# Shaping a nanobody against a Pseudomonas antitoxin

The surface this nanobody covers is mostly helical, with nonpolar side chains bordered by charged ones and a stretch of the chain's N-terminus at one edge. It belongs to the target, an antitoxin Xre/MbcA/ParS toxin-binding domain-containing protein from Pseudomonas.

Target sequence: MLHDLVHEGLPFEYLDRIASLLQAQRVVITKAICIAPSTLARRAIAGRFNAVESDRLVALVAVFEEALSLFENDVAAATEWMSSPVRGLGSKCPLDMLGTRVETKAVFDFIGQLERGVLV

Starting nanobody, 122 residues: QVQLVESGGGSAQPGGSLRLSCAVSGSILSNTAVGWFRQAPGKQRELVARISIKTGAINYADSVKGRFTISRDNGWNTVYLQSNSLKPEDSAVYYCNVRMTLRGIGLDVDYWGQGTQVTVSS

A model of the two together, with the target as the first chain:
Amino acid sequence: MLHDLVHEGLPFEYLDRIASLLQAQRVVITKAICIAPSTLARRAIAGRFNAVESDRLVALVAVFEEALSLFENDVAAATEWMSSPVRGLGSKCPLDMLGTRVETKAVFDFIGQLERGVLV
Amino acid sequence: QVQLVESGGGSAQPGGSLRLSCAVSGSILSNTAVGWFRQAPGKQRELVARISIKTGAINYADSVKGRFTISRDNGWNTVYLQSNSLKPEDSAVYYCNVRMTLRGIGLDVDYWGQGTQVTVSS
């Protein structure tokens, strides 16, 4: 059986890297991955996230990079879009849709539709 | 979360063919490459074939060029490796791989299947 970085857990320092990428506070990231403050404190001590948390962090970055492409690499615009209700997503914020695989897929598919010019 | 399940392995005679399948579940982004690696006993895992979702570019290991063909269905739900003109040195565990490149944080994330055994008789 092969291991991967997501299964082993992302190092905790990626939290601040991702926050810097989005030009957002750490709490924006931790809320998006649905991690309670007490759990986050334990992860800081452990030095890495668990597999579920790591998968959500990967998904967050992946969604953000697709949104950056949509907004022509304007970080502030992409982050604002992810933090705002989007009509094509049932008026949910993309950052609130990373807790489940179904919702995360919906965000990815929606961005892809916008990039291809197939608006809904 | 990306999950990969390989199938289609088994035994073949030299010169025979096998078609490997990889069922891919989860979200696949434009910065993703999907492919096949293999590992023979006592050897390093090596790339066999890879296809980029964004560009459609395909890369084959020199040892399989002209004999193996990677393909996929329209929705990227299944990726295939058609393995023709099999040789005993093709015997290995074949692994499906998805690589997502996260340039903003300098990270490549690999997802792997459990592998499927291919055995070519001598």

Residues are numbered sequentially along each chain, not by an antibody scheme. Every structure and every effect on binding described here comes from computation, not experiment.

At the start, the binder's CDR3 loop lies across target Tyr14, Ile18, Val58 and Val61, while its CDR1 loop meets target Glu66 and Phe108. Each variant is made from, and compared with, the best design so far, called the baseline.

## Variant 1: serine 27 to glutamine

Binder Ser27, in CDR1, rests against target Phe108. With glutamine in its place, predicted binding is unchanged, and the baseline stays. Gln27 touches the same ring, so its longer side chain seems to find no additional partner. Elsewhere, the hydrogen bond from binder Tyr111 to target Asp55 is lost.

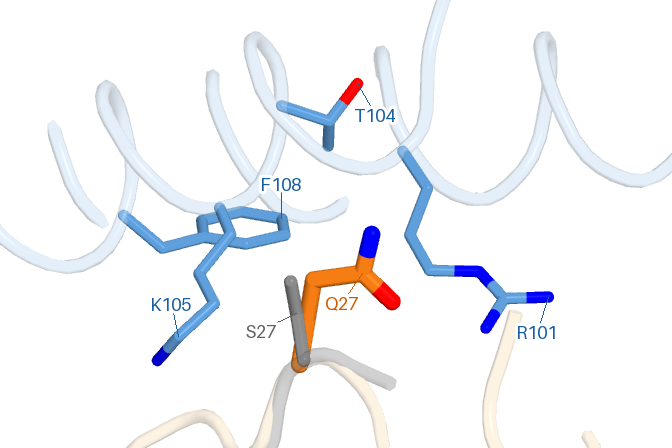
Serine 27 to glutamine near target Lys105 and Phe108, with the old side chain gray, the new one orange and target residues blue. Here and below, any dashes link polar atoms that lie close in one sampled model; some don't hold up in repeat predictions, and the text doesn't count them.

## Variant 2: leucine 102 to phenylalanine

Binder Leu102, in CDR3, sits on a nonpolar helical patch formed by target Val58, Val61 and Ala62. The phenylalanine variant performs about as well in silico and is not kept.

Phe102 covers the same patch and reaches target Glu65. Nearby gains and losses may cancel: the loop adds contacts with target Leu10, Tyr14 and Leu21, but gives up target Leu5 and the backbone hydrogen bonds from binder Arg103 and Gly104 to target Glu65.

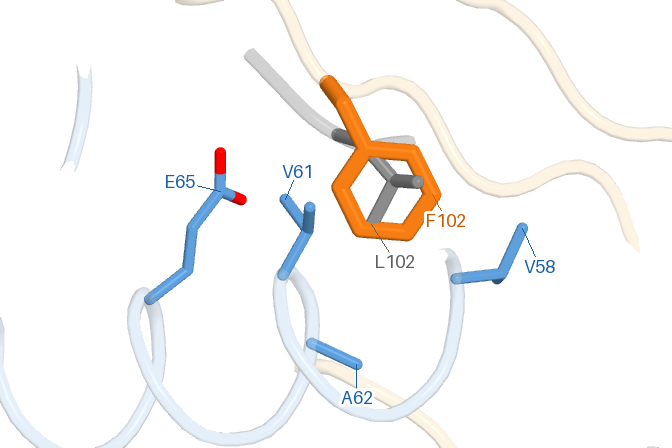
Leucine 102 to phenylalanine, with target Val58, Val61, Ala62 and Glu65.

## Variant 3: serine 27 to threonine

Threonine adds a methyl group to binder Ser27, which adjoins target Phe108. Predicted affinity is about the same, so serine remains. Thr27 preserves the ring contact, and binder Val109 picks up target Val6 without evident benefit.

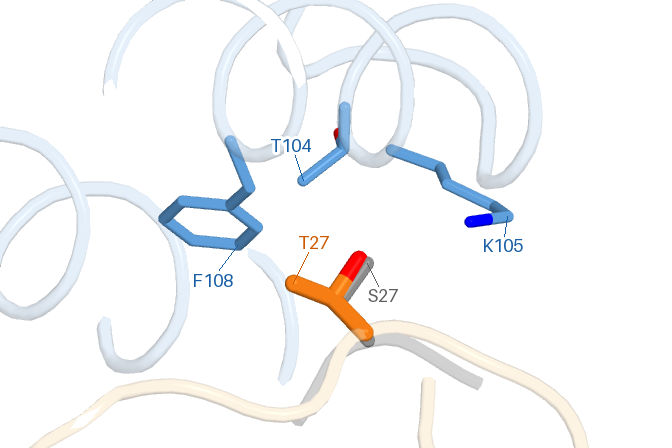
Serine 27 to threonine, with target Thr104, Lys105 and Phe108.

## Variant 4: aspartate 110 to lysine

This substitution reverses the charge of binder Asp110, a CDR3 residue that only grazes target Asp4. It is computed to be neutral and is set aside.

Lys110 merely brushes target Leu2 and Asp4, perhaps too loosely for the opposite charge to matter. Binder Arg45 and Tyr95 lose touch with target Leu2, and binder Tyr111 loses its hydrogen bond to target Asp55.

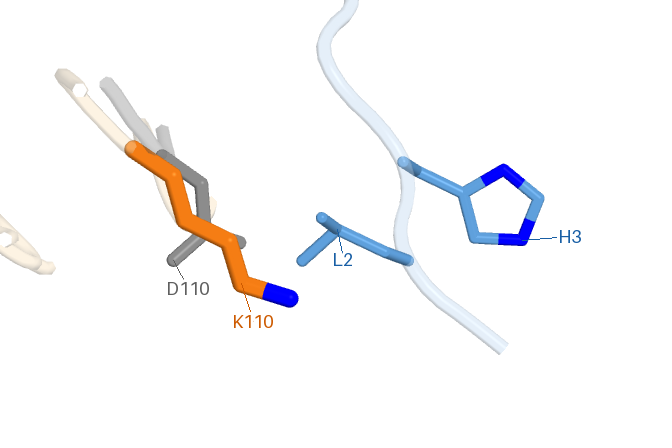
Aspartate 110 to lysine, with target Leu2 and His3.

## Variant 5: glycine 26 to serine

Binder Gly26, in CDR1, has no lasting contact with the target. Serine leaves predicted binding unchanged, and the baseline stands. Ser26 also finds no steady partner, which probably explains the lack of effect.

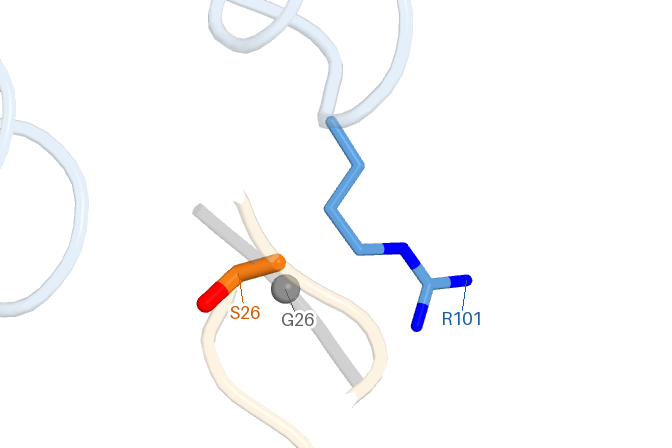
Glycine 26 to serine, with target Arg101.

## Variant 6: leucine 29 to serine

Binder Leu29, in CDR1, lies against target Ala62, Glu66 and Phe108. The serine variant outperforms the baseline in silico and replaces it.

Ser29 retains only the Glu66 contact, and binder Tyr95 leaves target Leu2. Lost contacts do not by themselves explain a gain. One possibility is that a small polar side chain suits the neighborhood of the charged glutamate better than a bulky hydrocarbon does.

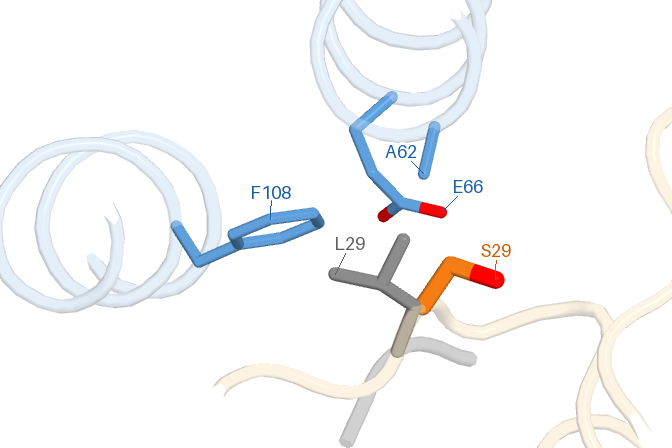
Leucine 29 to serine, with target Ala62, Glu66 and Phe108.

## Variant 7: glycine 26 to asparagine and isoleucine 105 to phenylalanine

In the current baseline, binder Gly26 skims target Lys105, while binder Ile105, in CDR3, nestles among target Tyr14, Arg17, Ile18 and Val61. Together the substitutions are predicted to destabilize the complex greatly, and both are discarded.

Asn26 has no steady partner, and Phe105 touches the same residues as isoleucine. Binder Ser27 and Asn77 even gain contacts with target Lys105, as does binder Ser29 with target Phe108. The contacts therefore leave the loss unexplained. The rigid ring may fit poorly, or asparagine may strain CDR1, but the paired change cannot separate these possibilities.

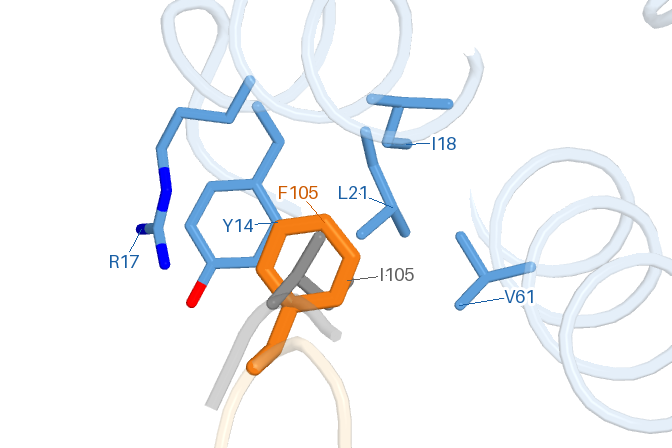
Isoleucine 105 to phenylalanine, with target Tyr14, Arg17, Ile18, Leu21 and Val61.

## Variant 8: glycine 104 to leucine

Binder Gly104, in CDR3, hydrogen-bonds to target Glu65 through its backbone. Adding a leucine side chain makes no appreciable difference to predicted affinity, so glycine stays.

Leu104 keeps the bond and lies against target Leu21, Phe64, Glu65 and Leu68. Its neighbor, binder Ile105, loses target Arg17 and Ile18, suggesting that one nonpolar contact is traded for another.

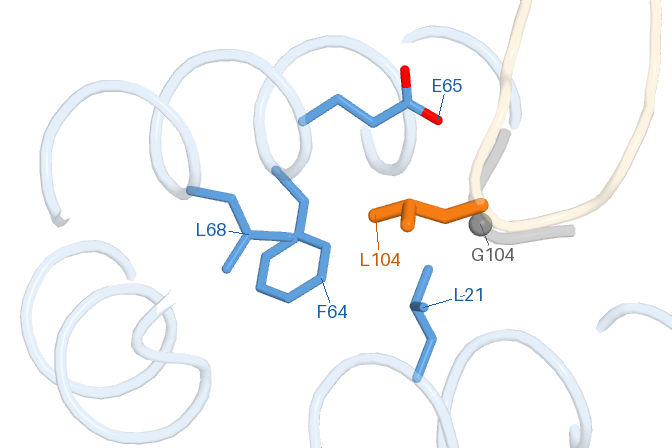
Glycine 104 to leucine, with target Leu21, Phe64, Glu65 and Leu68.

## Variant 9: leucine 107 to isoleucine and aspartate 110 to tyrosine

Both positions lie in the binder's CDR3, where Leu107 now touches target Leu5 and Asp110 has no persistent contact. The pair is computed to be favorable, and this variant becomes the baseline.

Ile107 leans on target Tyr14 and Tyr110 on target Leu2, although binder Gln3 loses a hydrogen bond to target Arg101. Replacing an idle carboxylate with a ring that covers a leucine could help, as could the different branching of isoleucine. Neither substitution is tested alone, so the credit belongs to the pair.

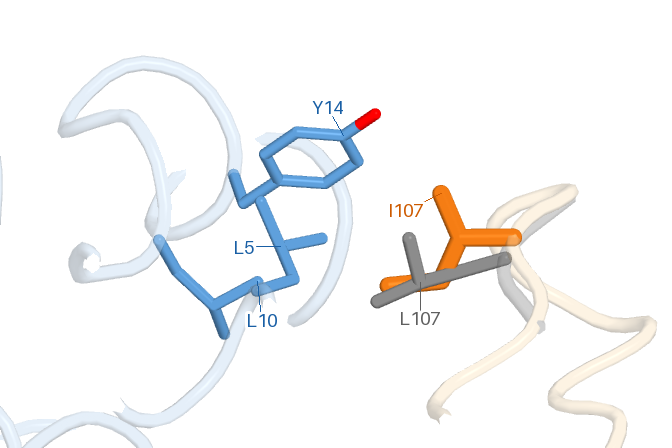
Leucine 107 to isoleucine, with target Leu5, Leu10 and Tyr14.

## Variant 10: leucine 102 to glycine

Glycine removes the binder side chain that covers target Val58, Val61 and Ala62. Predicted binding is sharply reduced, and leucine is retained. The model no longer places the binder reliably, so no new contacts can be described. The likely cost is an uncovered nonpolar patch, perhaps together with a floppier loop.

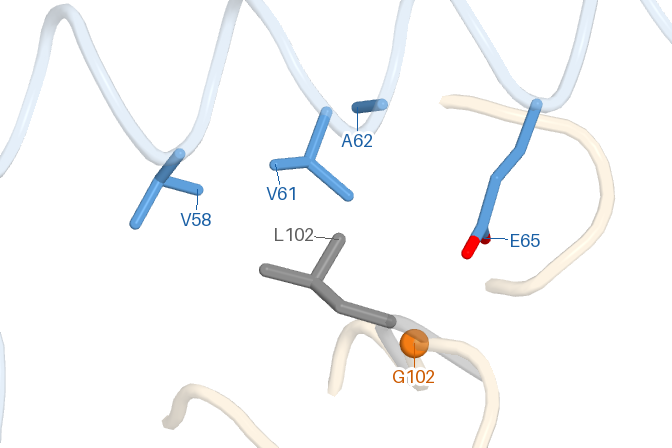
Leucine 102 to glycine, overlaid on the baseline's pose, with target Val58, Val61, Ala62 and Glu65.

## Variant 11: glycine 104 to leucine

Binder Gly104, with its backbone bond to target Glu65, is now replaced in the baseline carrying Ile107 and Tyr110. The variant matches that baseline in silico and is not adopted.

Leu104 holds the bond and touches target Phe64, Glu65 and Leu68. Binder Asn31 gains a hydrogen bond to target Glu65, and binder Val109 reaches target Val6. However, binder Ile105 again loses target Arg17 and Ile18, which may offset these additions.

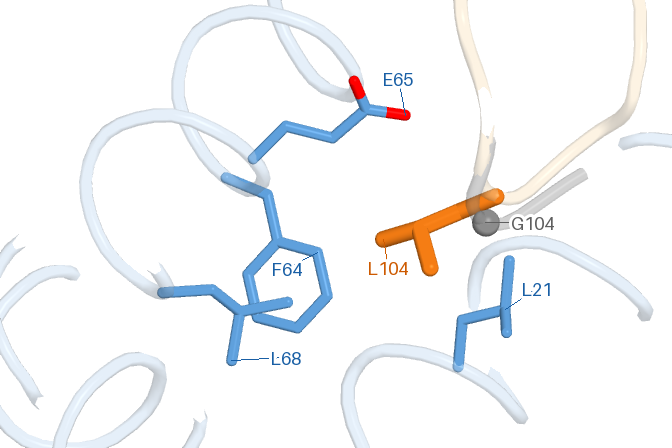
Glycine 104 to leucine, beside target Leu21, Phe64, Glu65 and Leu68.

## Variant 12: serine 27 to glycine

Here binder Ser27 gives up the side chain that meets target Phe108. Predicted affinity is higher, and glycine enters the baseline.

Gly27 has only glancing contact with target Lys105 and Phe108. The gains appear at the binder's N-terminus, where Gln1 hydrogen-bonds to target Thr104 and the backbone of target Leu98, and Gln3 settles against target Arg101. Since glutamine and threonine at position 27 had no effect, glycine's small size or backbone freedom may be what allows this closer approach.

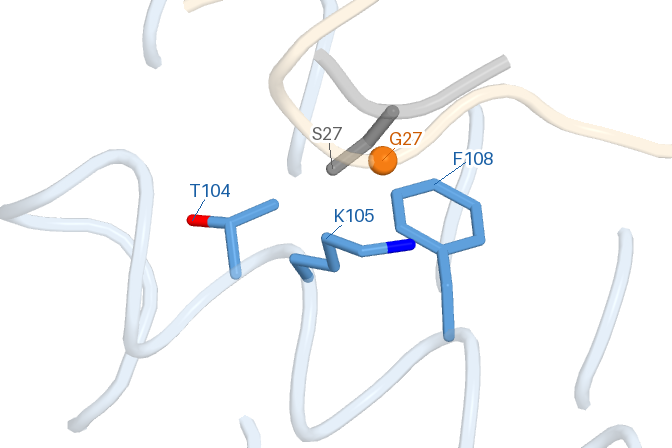
Serine 27 to glycine, with target Thr104, Lys105 and Phe108.

## Variant 13: glycine 104 to leucine

With Gly27 in place, leucine again replaces binder Gly104, whose backbone bonds to target Glu65. Predicted binding is essentially unchanged, and the baseline holds.

Leu104 keeps the bond and contacts target Leu21, Phe64 and Glu65, while binder Ile105 loses target Ile18 and binder Ile107 loses target Tyr14. Across these backgrounds, leucine appears to gain its contacts at its neighbors' expense.

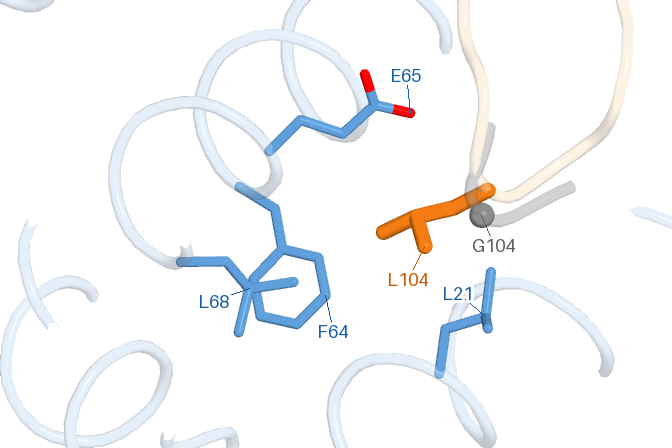
Glycine 104 to leucine, near target Leu21, Phe64, Glu65 and Leu68.

## Variant 14: isoleucine 105 to methionine

Binder Ile105 currently touches target Tyr14, Ile18 and Val61. Methionine is computed to be neither favorable nor unfavorable and is not carried forward.

Met105 keeps those partners and adds target Arg17, including a hydrogen bond from its own backbone, but binder Ile107 loses target Tyr14. A flexible nonpolar chain seems to fill this site about as well as a branched one.

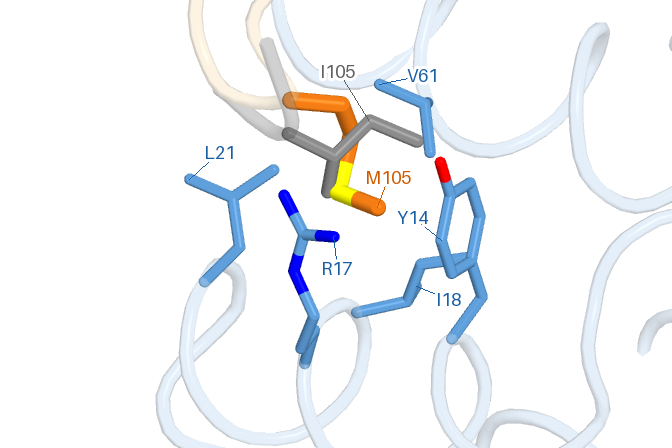
Isoleucine 105 to methionine, with target Tyr14, Arg17, Ile18, Leu21 and Val61.

## Variant 15: leucine 102 to tryptophan

Tryptophan brings a double ring to the place where binder Leu102 meets target Val58, Val61 and Ala62. The variant underperforms in silico by a wide margin and is dropped.

Trp102 keeps the valines but leaves Ala62 and reaches target Ile18 and Leu57. Binder Tyr111 gains target Val58, but binder Ile105 loses target Tyr14 and Val61, and binder Ile107 loses target Leu5. Because phenylalanine is tolerated, the likely problem is excess bulk that displaces the rest of the loop.

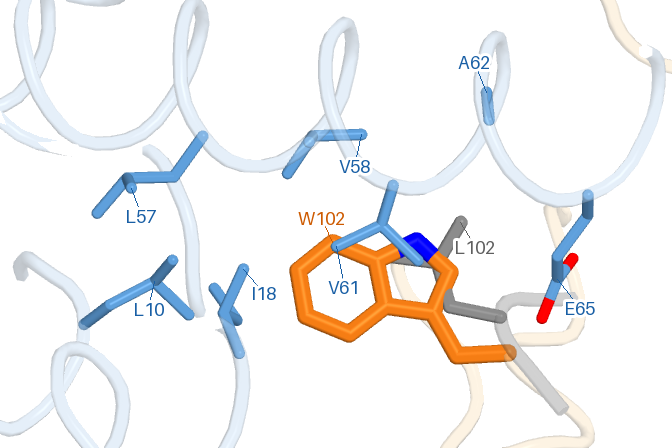
Leucine 102 to tryptophan, with target Ile18, Leu57, Val58, Val61 and Ala62.

## Variant 16: leucine 102 to aspartate

Aspartate resembles binder Leu102 in shape but carries a charge to its site on target Val58, Val61 and Ala62. Predicted affinity is far lower, so leucine stays. No dependable binding arrangement emerges. Burying a carboxylate against nonpolar groups is generally costly, and nearby target Glu65 may also repel it.

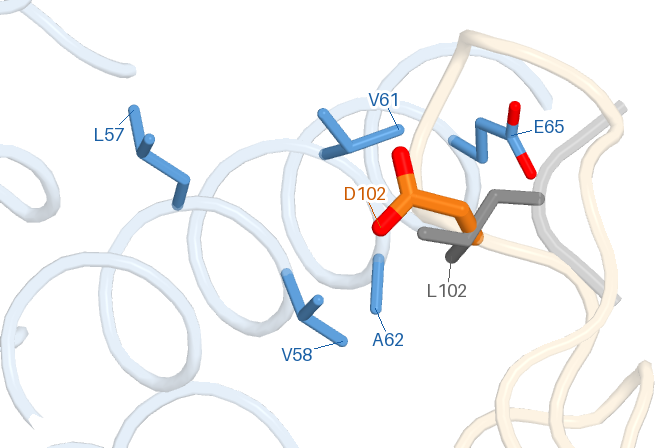
Leucine 102 to aspartate, overlaid on the baseline's pose, with target Leu57, Val58, Val61, Ala62 and Glu65.

## The resulting design

The best design is variant 12, which combines serine 27 to glycine, leucine 29 to serine, leucine 107 to isoleucine and aspartate 110 to tyrosine. It far outperforms the starting nanobody in silico, and its interface is modelled with confidence.

Final sequence: QVQLVESGGGSAQPGGSLRLSCAVSGGISSNTAVGWFRQAPGKQRELVARISIKTGAINYADSVKGRFTISRDNGWNTVYLQSNSLKPEDSAVYYCNVRMTLRGIGIDVYYWGQGTQVTVSS

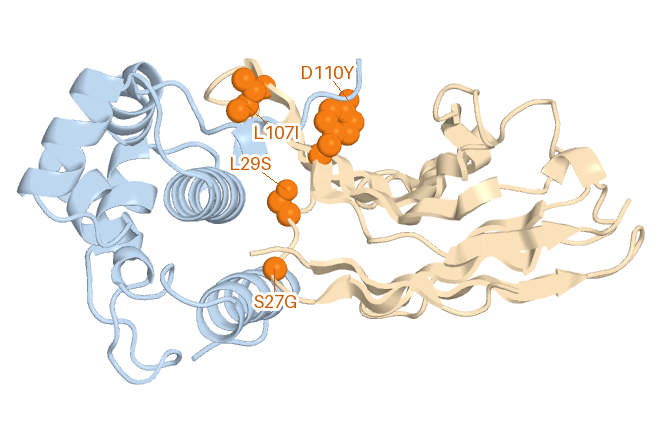
The final complex, with the target pale blue, the binder pale orange and side chains that differ from the start as orange spheres.

## What this target asks of a binder

The predictions favor a nonpolar CDR3 anchored by a medium-sized side chain at binder position 102, over target Val58, Val61 and Ala62. Leucine or phenylalanine serves there, and isoleucine or methionine suits binder position 105, beside target Tyr14 and Ile18. Binder Ile107 and Tyr110, favored as a pair, extend the coverage to target Leu5 and Leu2.

Hydrogen bonds border this core in the model. The backbone of binder Arg103 and Gly104 meets target Glu65, binder Ser30 meets target Glu66, and binder Tyr111 meets target Asp55. In CDR1, the predictions favor small residues, Gly27 and Ser29, with binder Gln1 and Gln3 engaging the target around Arg101.

The choices computed to be most harmful are glycine, aspartate or tryptophan at binder position 102, and Asn26 combined with Phe105. Extra bulk at binder position 104 brings no predicted gain, apparently because its new contacts displace existing ones.